# Interface edits in a minibinder against Virulence-associated protein A

The starting design was a largely helical, 74-residue minibinder, modelled with its second and third helices against the N-terminal loop of Virulence-associated protein A.

Target sequence: MKTLKMKNPPHPGFSVYVDCLEPHGLSVTEGAKILGVSRSALSHLVNESADLSWDMAIRLAKAFGGTPEGWMRLQFLYDAAQVEERAKKIKVKMFVAGTVSA

Starting design: MERAEELIREIYSKIYKNEEKRERAVRAAVDALEENFEEPYSDEEVFAFLREFVSEFSPAPAPRKILEAELRSR

Structure prediction before any mutation:
Amino acid sequence: MKTLKMKNPPHPGFSVYVDCLEPHGLSVTEGAKILGVSRSALSHLVNESADLSWDMAIRLAKAFGGTPEGWMRLQFLYDAAQVEERAKKIKVKMFVAGTVSA
Amino acid sequence: MERAEELIREIYSKIYKNEEKRERAVRAAVDALEENFEEPYSDEEVFAFLREFVSEFSPAPAPRKILEAELRSR
């Protein structure tokens, strides 16, 4: 199946807020209790200042649905969108077999 | 494209209630539509795209359920 491409995918925290909290009228405090995390941890995620962890992805899948892999895909796509700019700053040449043997 | 964006915004007004977050969601959807499909878009093509887009980028089920209800009304 063809995968949709996005240059600027939203941060996973955006999806946590609009897909998990807002539809159910949950505050960050209430959501944190449901997920079994500190309010600060959830706040940083939904304010898009923290990465989505595997532990949080598991908690989200259990509490709100989807799969942990589906939630982590959002983080992967967000990170991947940053890679083009980061790649411009990193200077590494392709390894060619035989260059080391000399 | 103006029509597709208006249609997406109208549909998303039923899903996302916070204005700032709704506009971000609309922009993401419009950008994805433009990046993956060529104009012109019929309304039905926009609907099919939104089903796919929401399915791939909203792991929680609530947005999909609201989207389907809205699309059925059209």

Binder F37, F49, F53 and F57 gathered around target L4 and M6, while binder K21, R24 and A25 lay against target F14. Binder P59 rested on target G70, W71 and L74, and helix 4 reached target D19 and G65.

All structures and outcomes described here were computed predictions, and none was tested experimentally. Each mutant was made from the incumbent, the best design up to that point, and compared with it.

## Helices 2 and 3

F53Y added a hydroxyl to a helix 3 ring that touched target L4 and M6. The result was a predicted loss. Tyrosine kept both partners, so the contacts did not explain the difference, although the hydroxyl may have suited these nonpolar surroundings less well in this design.

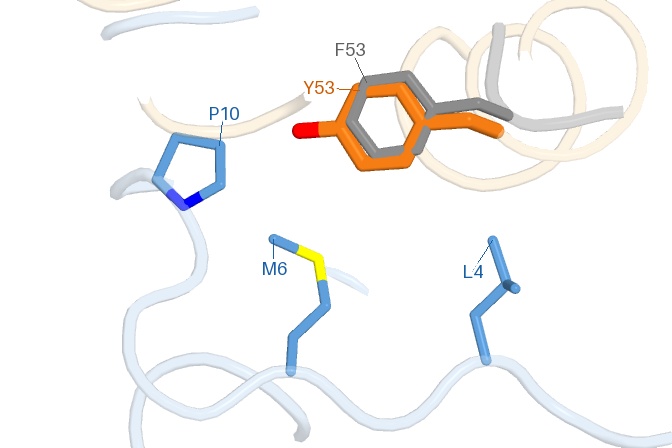
F53Y is shown with the old side chain in gray, the new one in orange, and target L4, M6 and P10 in blue. Dashes in these pictures mark polar contacts in a single prediction; a bond that most other predictions lack is treated as absent in the text.

R24Y replaced a helix 2 arginine that lay against target F14 and formed a salt bridge with target E48. This mutant gave a predicted loss. The tyrosine could not be placed reliably. Arginine probably suited the site by combining a nonpolar stem with a positive tip.

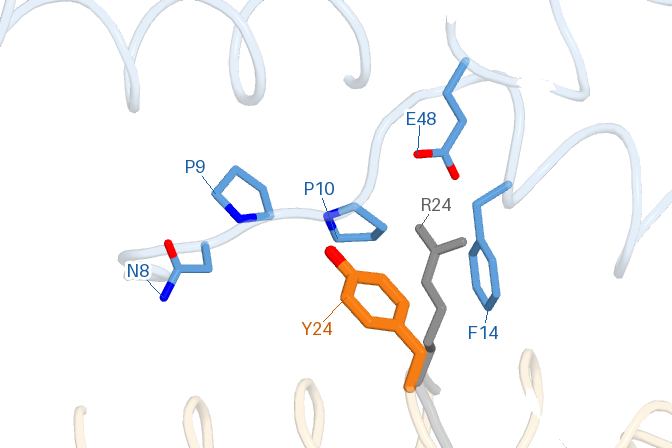
R24Y is shown near target P10, F14 and E48.

E35L changed a helix 2 glutamate that touched target K7 and hydrogen-bonded to its backbone. The prediction was essentially unchanged, and the edit was not kept. Leucine contacted target K5, M6 and K7, and binder E56 met target R73, but binder A32 left target M6. The added packing may have just offset the missing hydrogen bond.

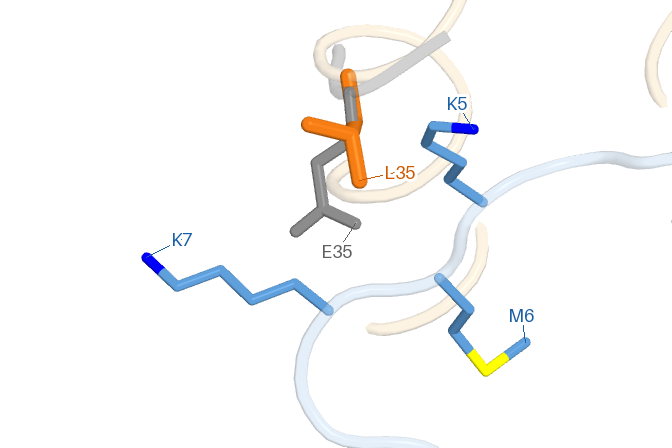
E35L is shown beside target K5, M6 and K7.

E56D shortened a helix 3 side chain that only grazed target K2, T3, L4, R73 and L74. Neither a gain nor a loss was predicted, so the incumbent stayed. Aspartate made a backbone hydrogen bond with target R73, apparently too little to matter.

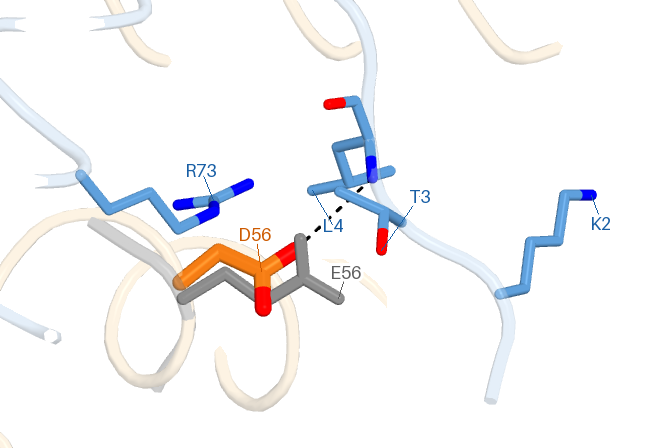
E56D is shown with target K2, T3, L4 and R73.

K21E, N36E and F57Y came together. Binder K21 had touched target F14, Y17 and V18; N36 had met target L4 and K5, bonding to the K5 backbone; and F57 had contacted target M6 and L77. A large predicted loss followed. None of the new residues had a dependable placement, and no single edit could be blamed.

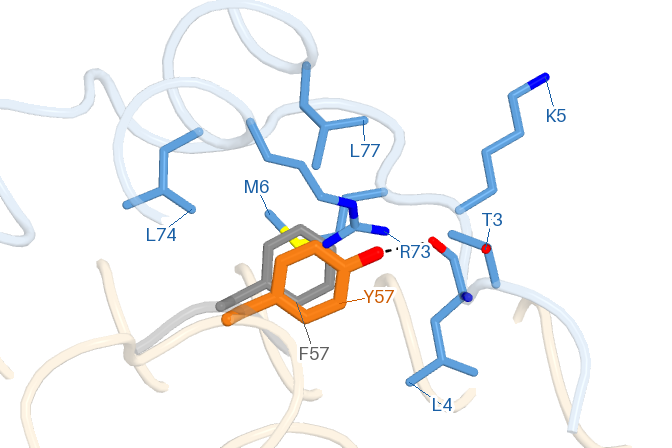
F57Y is shown among target L4, M6, L74 and L77.

Another mutant combined N18D, E56Q and F57Y. Binder loop residue N18 had a backbone hydrogen bond with target E22, E56 skimmed the target's N-terminal loop, and F57 lay against target M6 and L77. This was a predicted gain, and all three edits entered the incumbent.

D18 kept its bond. Q56 hydrogen-bonded to the backbone of target K2 and L4, touched T3 and L4, and made a backbone hydrogen bond with target R73. Y57 retained the ring's contacts and also bonded to the target L4 backbone. Pairing with exposed loop backbone plausibly helped, though the edits were not separated here.

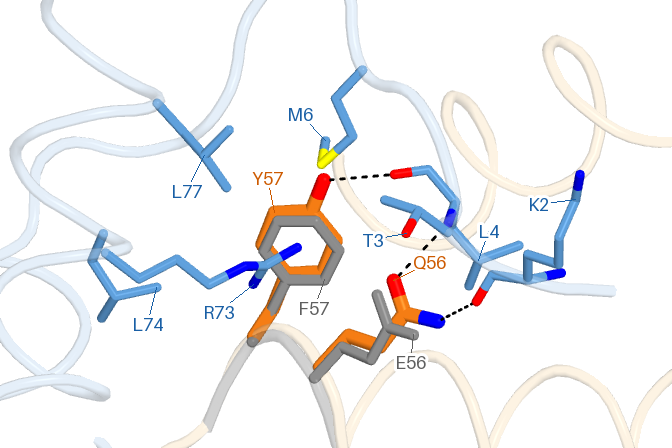
F57Y and E56Q are shown with target K2, L4, M6, R73 and L77.

## Helix 4, the binder loops and their neighbors

P63N replaced a helix 4 proline resting on target D19. The predicted loss was large. Asparagine hydrogen-bonded to target D19 and the V18 backbone, and binder A28 and A60 reached target P10 and W71, respectively. However, the bonds from binder D18 to target E22 and binder S58 to target D19 disappeared. Proline's rigidity may have kept this region aligned.

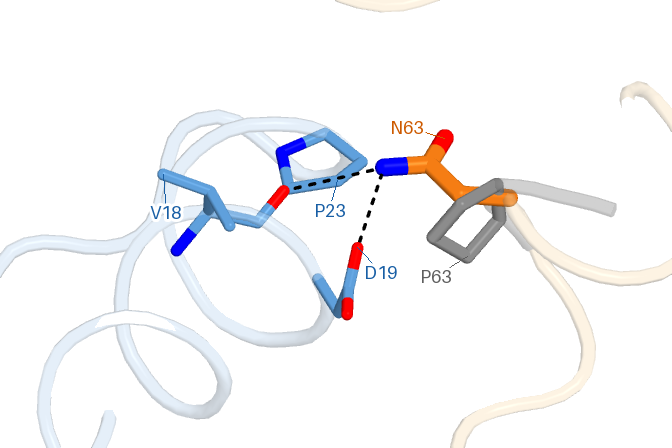
P63N is shown beside target V18, D19 and P23.

Q56E reverted the glutamine that bonded to the backbone of target K2 and L4. It produced a predicted loss. Glutamate kept the L4 bond and formed a salt bridge with target R73, but lost the K2 bond and the packing against T3 and L4. This isolated a contribution from Q56, probably because an amide can donate hydrogen bonds to backbone carbonyls and a carboxylate cannot.

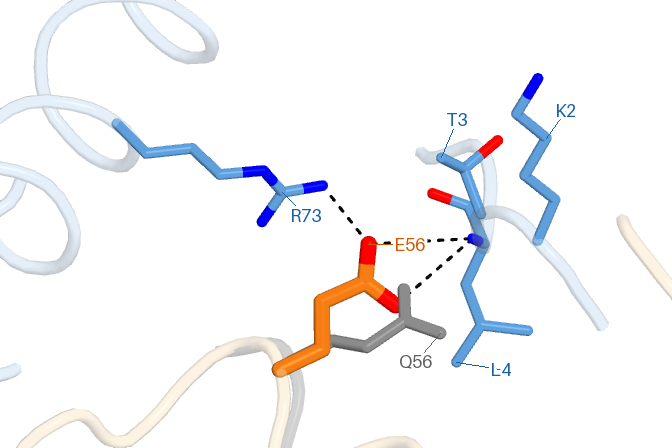
Q56E is shown with target K2, T3, L4 and R73.

P59Y put an aromatic ring in place of the loop proline seated on target G70, W71 and L74. A large loss was predicted. Tyrosine touched the same residues, leaving the cause unclear; the site may favor a compact side chain or the backbone shape that proline imposes.

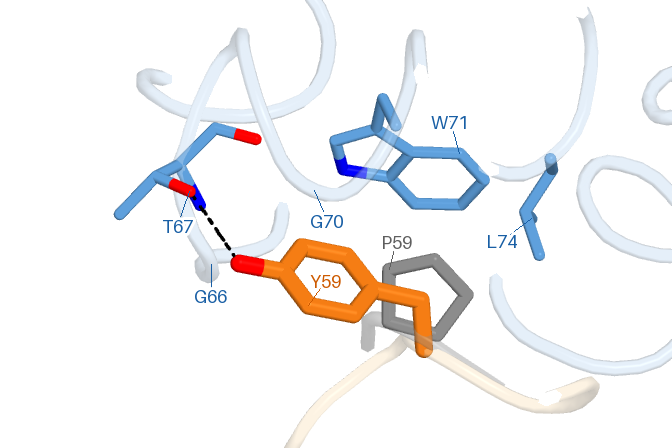
P59Y is shown against target G70, W71 and L74.

N36E, E52R and Q56E altered three residues touching target L4, of which N36 and Q56 also bonded to the target loop's backbone. Together they brought a large predicted loss. All still reached L4, but the bonds to target K2 and K5 vanished, as did binder E35's bond to target K7 and binder F37's contact with L4. A looser hold on the loop was the likely cause.

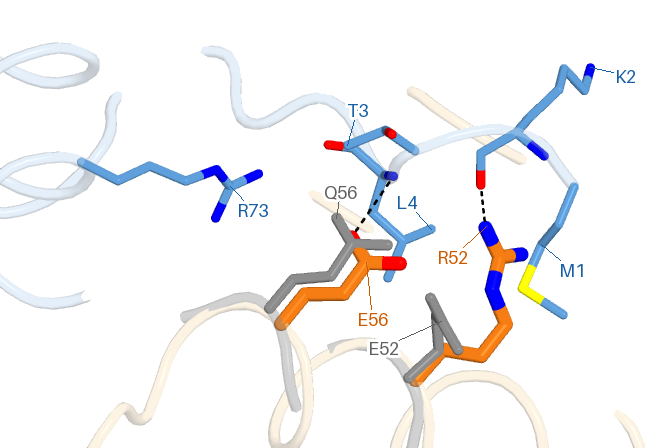
Q56E and E52R are shown near target K2, T3, L4 and R73.

Y16N, K21T and Y57A each shrank a side chain. Binder Y16 had touched target V18, K21 had met target F14, Y17 and V18, and Y57 had engaged target L4, M6 and L77. The mutant showed a predicted loss. N16 hydrogen-bonded to target V18 and E22, T21 exchanged target F14 for E22, and A57 made only a backbone hydrogen bond with target S15. The new polar contacts apparently did not make up for reduced nonpolar packing.

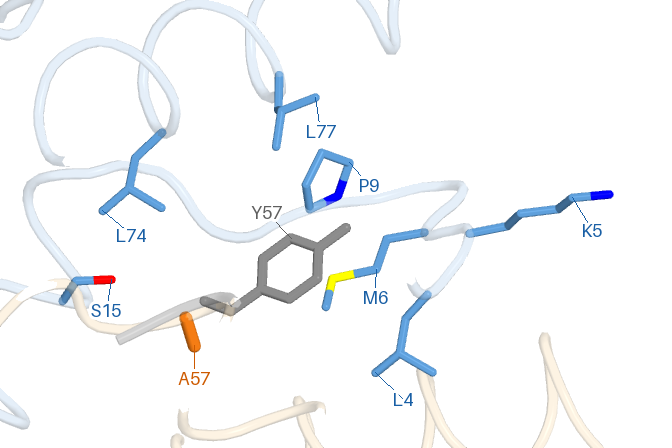
Y57A is shown with target L4, M6, S15 and L77.

A62L enlarged a helix 4 alanine that only brushed target D19 and P23. It yielded a predicted gain and was carried forward. Leucine settled against target P23, although binder A60 lost contact with target D19. The longer side chain probably covered proline surface that alanine could scarcely reach.

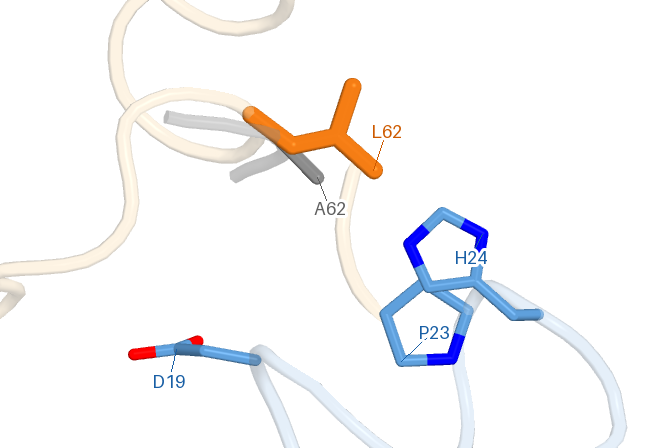
A62L is shown beside target D19, P23 and H24.

## The target's N-terminal loop and adjoining helix

F53G removed the ring lying against target L4 and M6. The outcome was a large predicted loss, and the glycine's placement was uncertain. The edit probably both emptied a hydrophobic cluster and made helix 3 less stable.

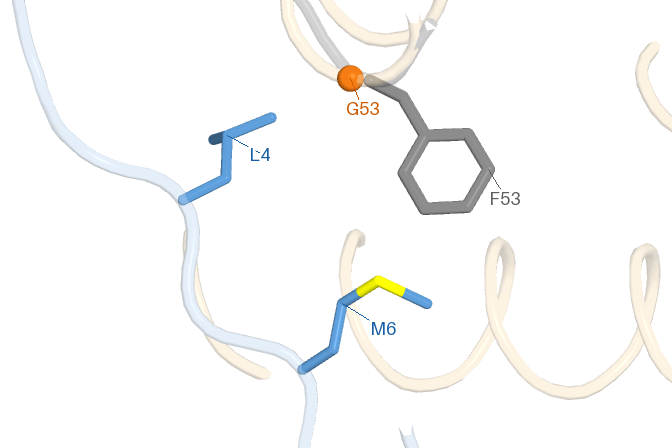
F53G is shown with target L4 and M6.

K17R, R24P and S55A were tested together. Binder K17 had a backbone hydrogen bond with target E22, R24 engaged target F14 and E48, and S55 grazed target M1. They gave a large predicted loss. R17 kept the bond, P24 retained F14 without the salt bridge, and A55 had no consistent partner. The missing charge or proline's strain on helix 2 could have been responsible, but neither was isolated.

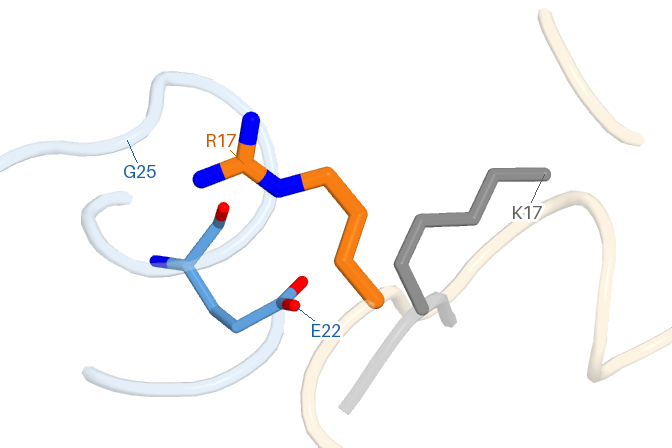
K17R is shown near target E22 and G25.

F49M exchanged a helix 3 ring touching target L4 for a flexible side chain. The prediction was a large loss. Methionine hardly reached L4, and both binder F37's contact and binder Y57's hydrogen bond with that residue disappeared, though Y57 gained target P10. F49 thus appeared to organize its neighbors around L4.

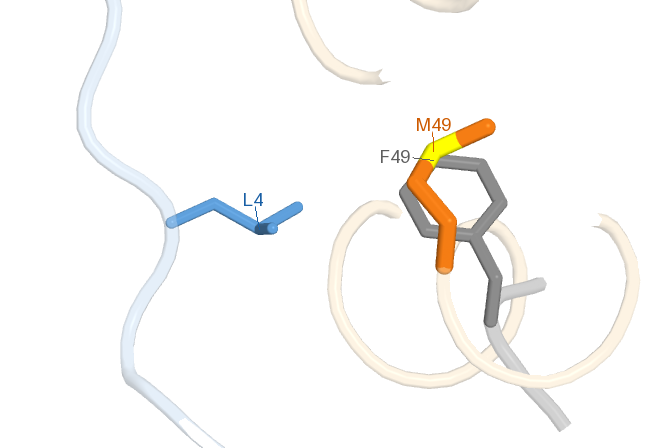
F49M is shown beside target L4.

A28E, E35K and E52R changed charges on helices 2 and 3. In this incumbent, A28 skimmed target M6 and P10, E35 bonded to the target K7 backbone, and E52 lightly met target M1, K2 and L4. A predicted loss resulted. E28 contacted target M6 and P10, K35 shifted to target K5 and M6, and R52 touched target L4 and bonded to the K2 backbone. Losing the K7 bond and binder A32's contact with M6 may have outweighed these additions.

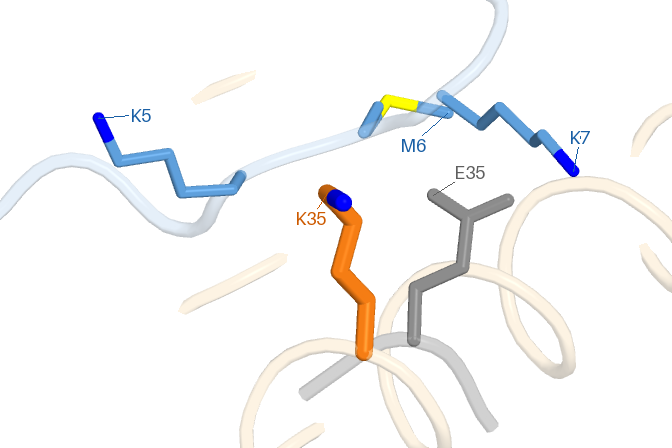
E35K is shown with target K5, M6 and K7.

A28Y placed a ring where the helix 2 alanine had scarcely reached target M6 and P10. A gain was predicted, and the mutant became the incumbent. Tyrosine lay against target M6, P10 and F14. Binder Y57 also reached P10 and binder Q56 added a hydrogen bond to target R73, while binder K17 lost its bond with target E22. The ring probably filled a vacant nonpolar space.

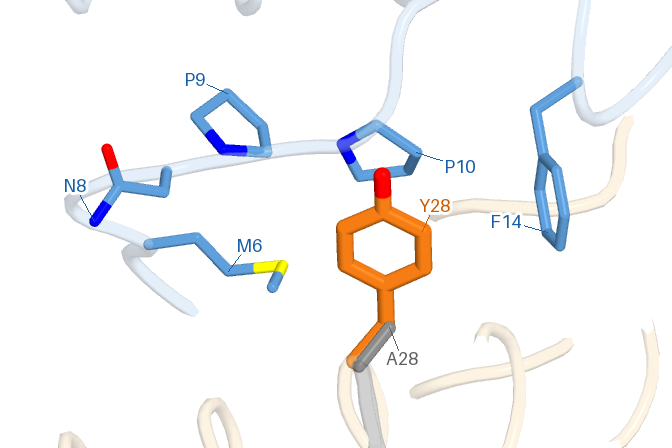
A28Y is shown among target M6, P9, P10 and F14.

N36E, F53Y and Q56E altered the amides bonded to the backbone of target K2, L4 and K5, along with the ring touching target L4 and M6. The combination incurred a large predicted loss. E36 and E56 formed salt bridges with target K2 and R73, respectively, but their bonds to the loop backbone were gone, and Y53 no longer reached target M6. Charge pairing seemed a poor substitute for those bonds.

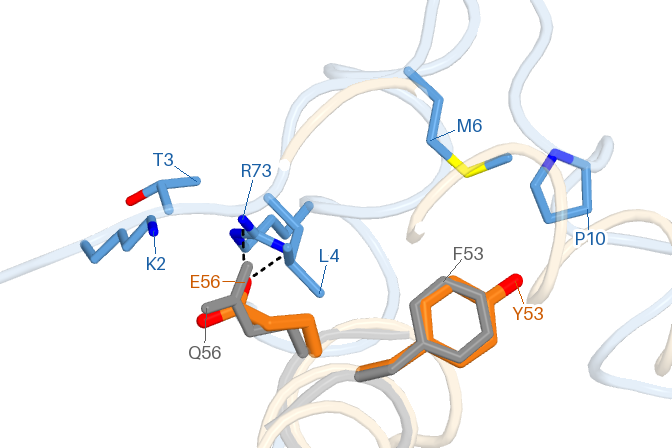
Q56E and F53Y are shown with target K2, L4, M6 and R73.

F53Y was then tried alone on this incumbent, where F53 still contacted target L4 and M6. The prediction stayed about level, and phenylalanine was retained. Y53 touched only L4, while binder Y28 gained target P9 and binder Q56 leaned on target R73. The hydroxyl's cost therefore seemed to depend on its surroundings, and the preceding loss more likely involved the glutamates.

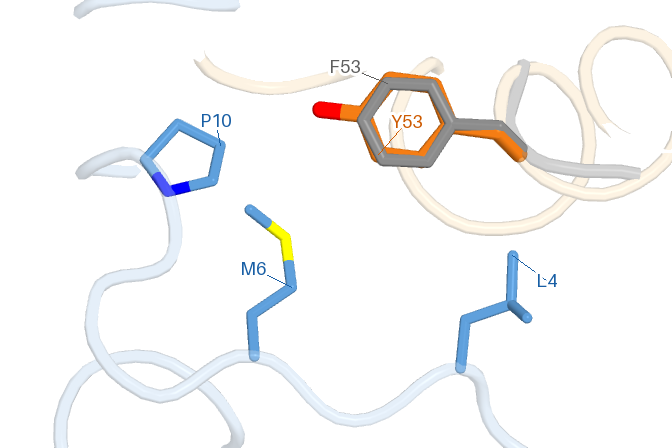
F53Y is shown beside target L4, M6 and P10.

## The interface as a whole

The best design carried N18D, A28Y, E56Q, F57Y and A62L. It showed a large predicted gain over the start, and its interface was modelled with confidence.

Final design: MERAEELIREIYSKIYKDEEKRERAVRYAVDALEENFEEPYSDEEVFAFLREFVSQYSPAPLPRKILEAELRSR

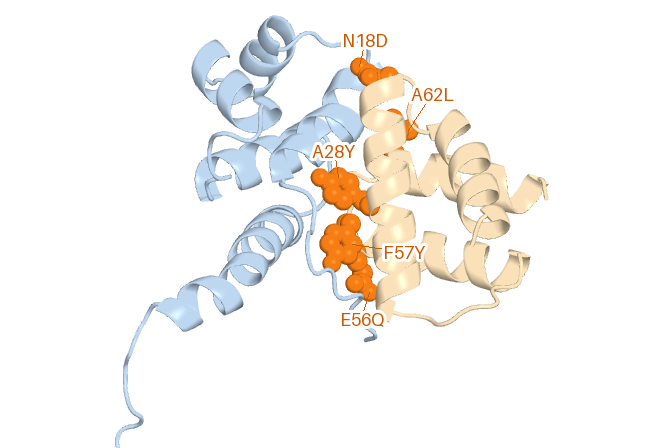
The final complex is shown with the target in pale blue, the binder in pale orange, and side chains that differ from the start as orange spheres.

The predictions favored a binder that both enclosed target L4 and M6 and hydrogen-bonded to the backbone around them. Binder F49, an aromatic ring at 53, and Y57 supplied the enclosure, with Y28 extending it to target P10 and F14. Binder N36, Q56 and Y57 supplied hydrogen bonds, the evidence being clearest for a neutral amide at 56. Elsewhere, the predictions favored binder R24 beside target F14 and E48, leucine at 62 against target P23, and prolines at 59 and 63. The separate value of binder D18 and Y57 remained unresolved.

The edits to avoid, by these predictions, were removing the rings at binder 49 or 53, replacing R24, P59 or P63, and turning Q56 into glutamate. Glutamate at 36 was also suspect, though tried only in combinations. New salt bridges did not compensate when hydrogen bonds to the target's loop backbone were given up.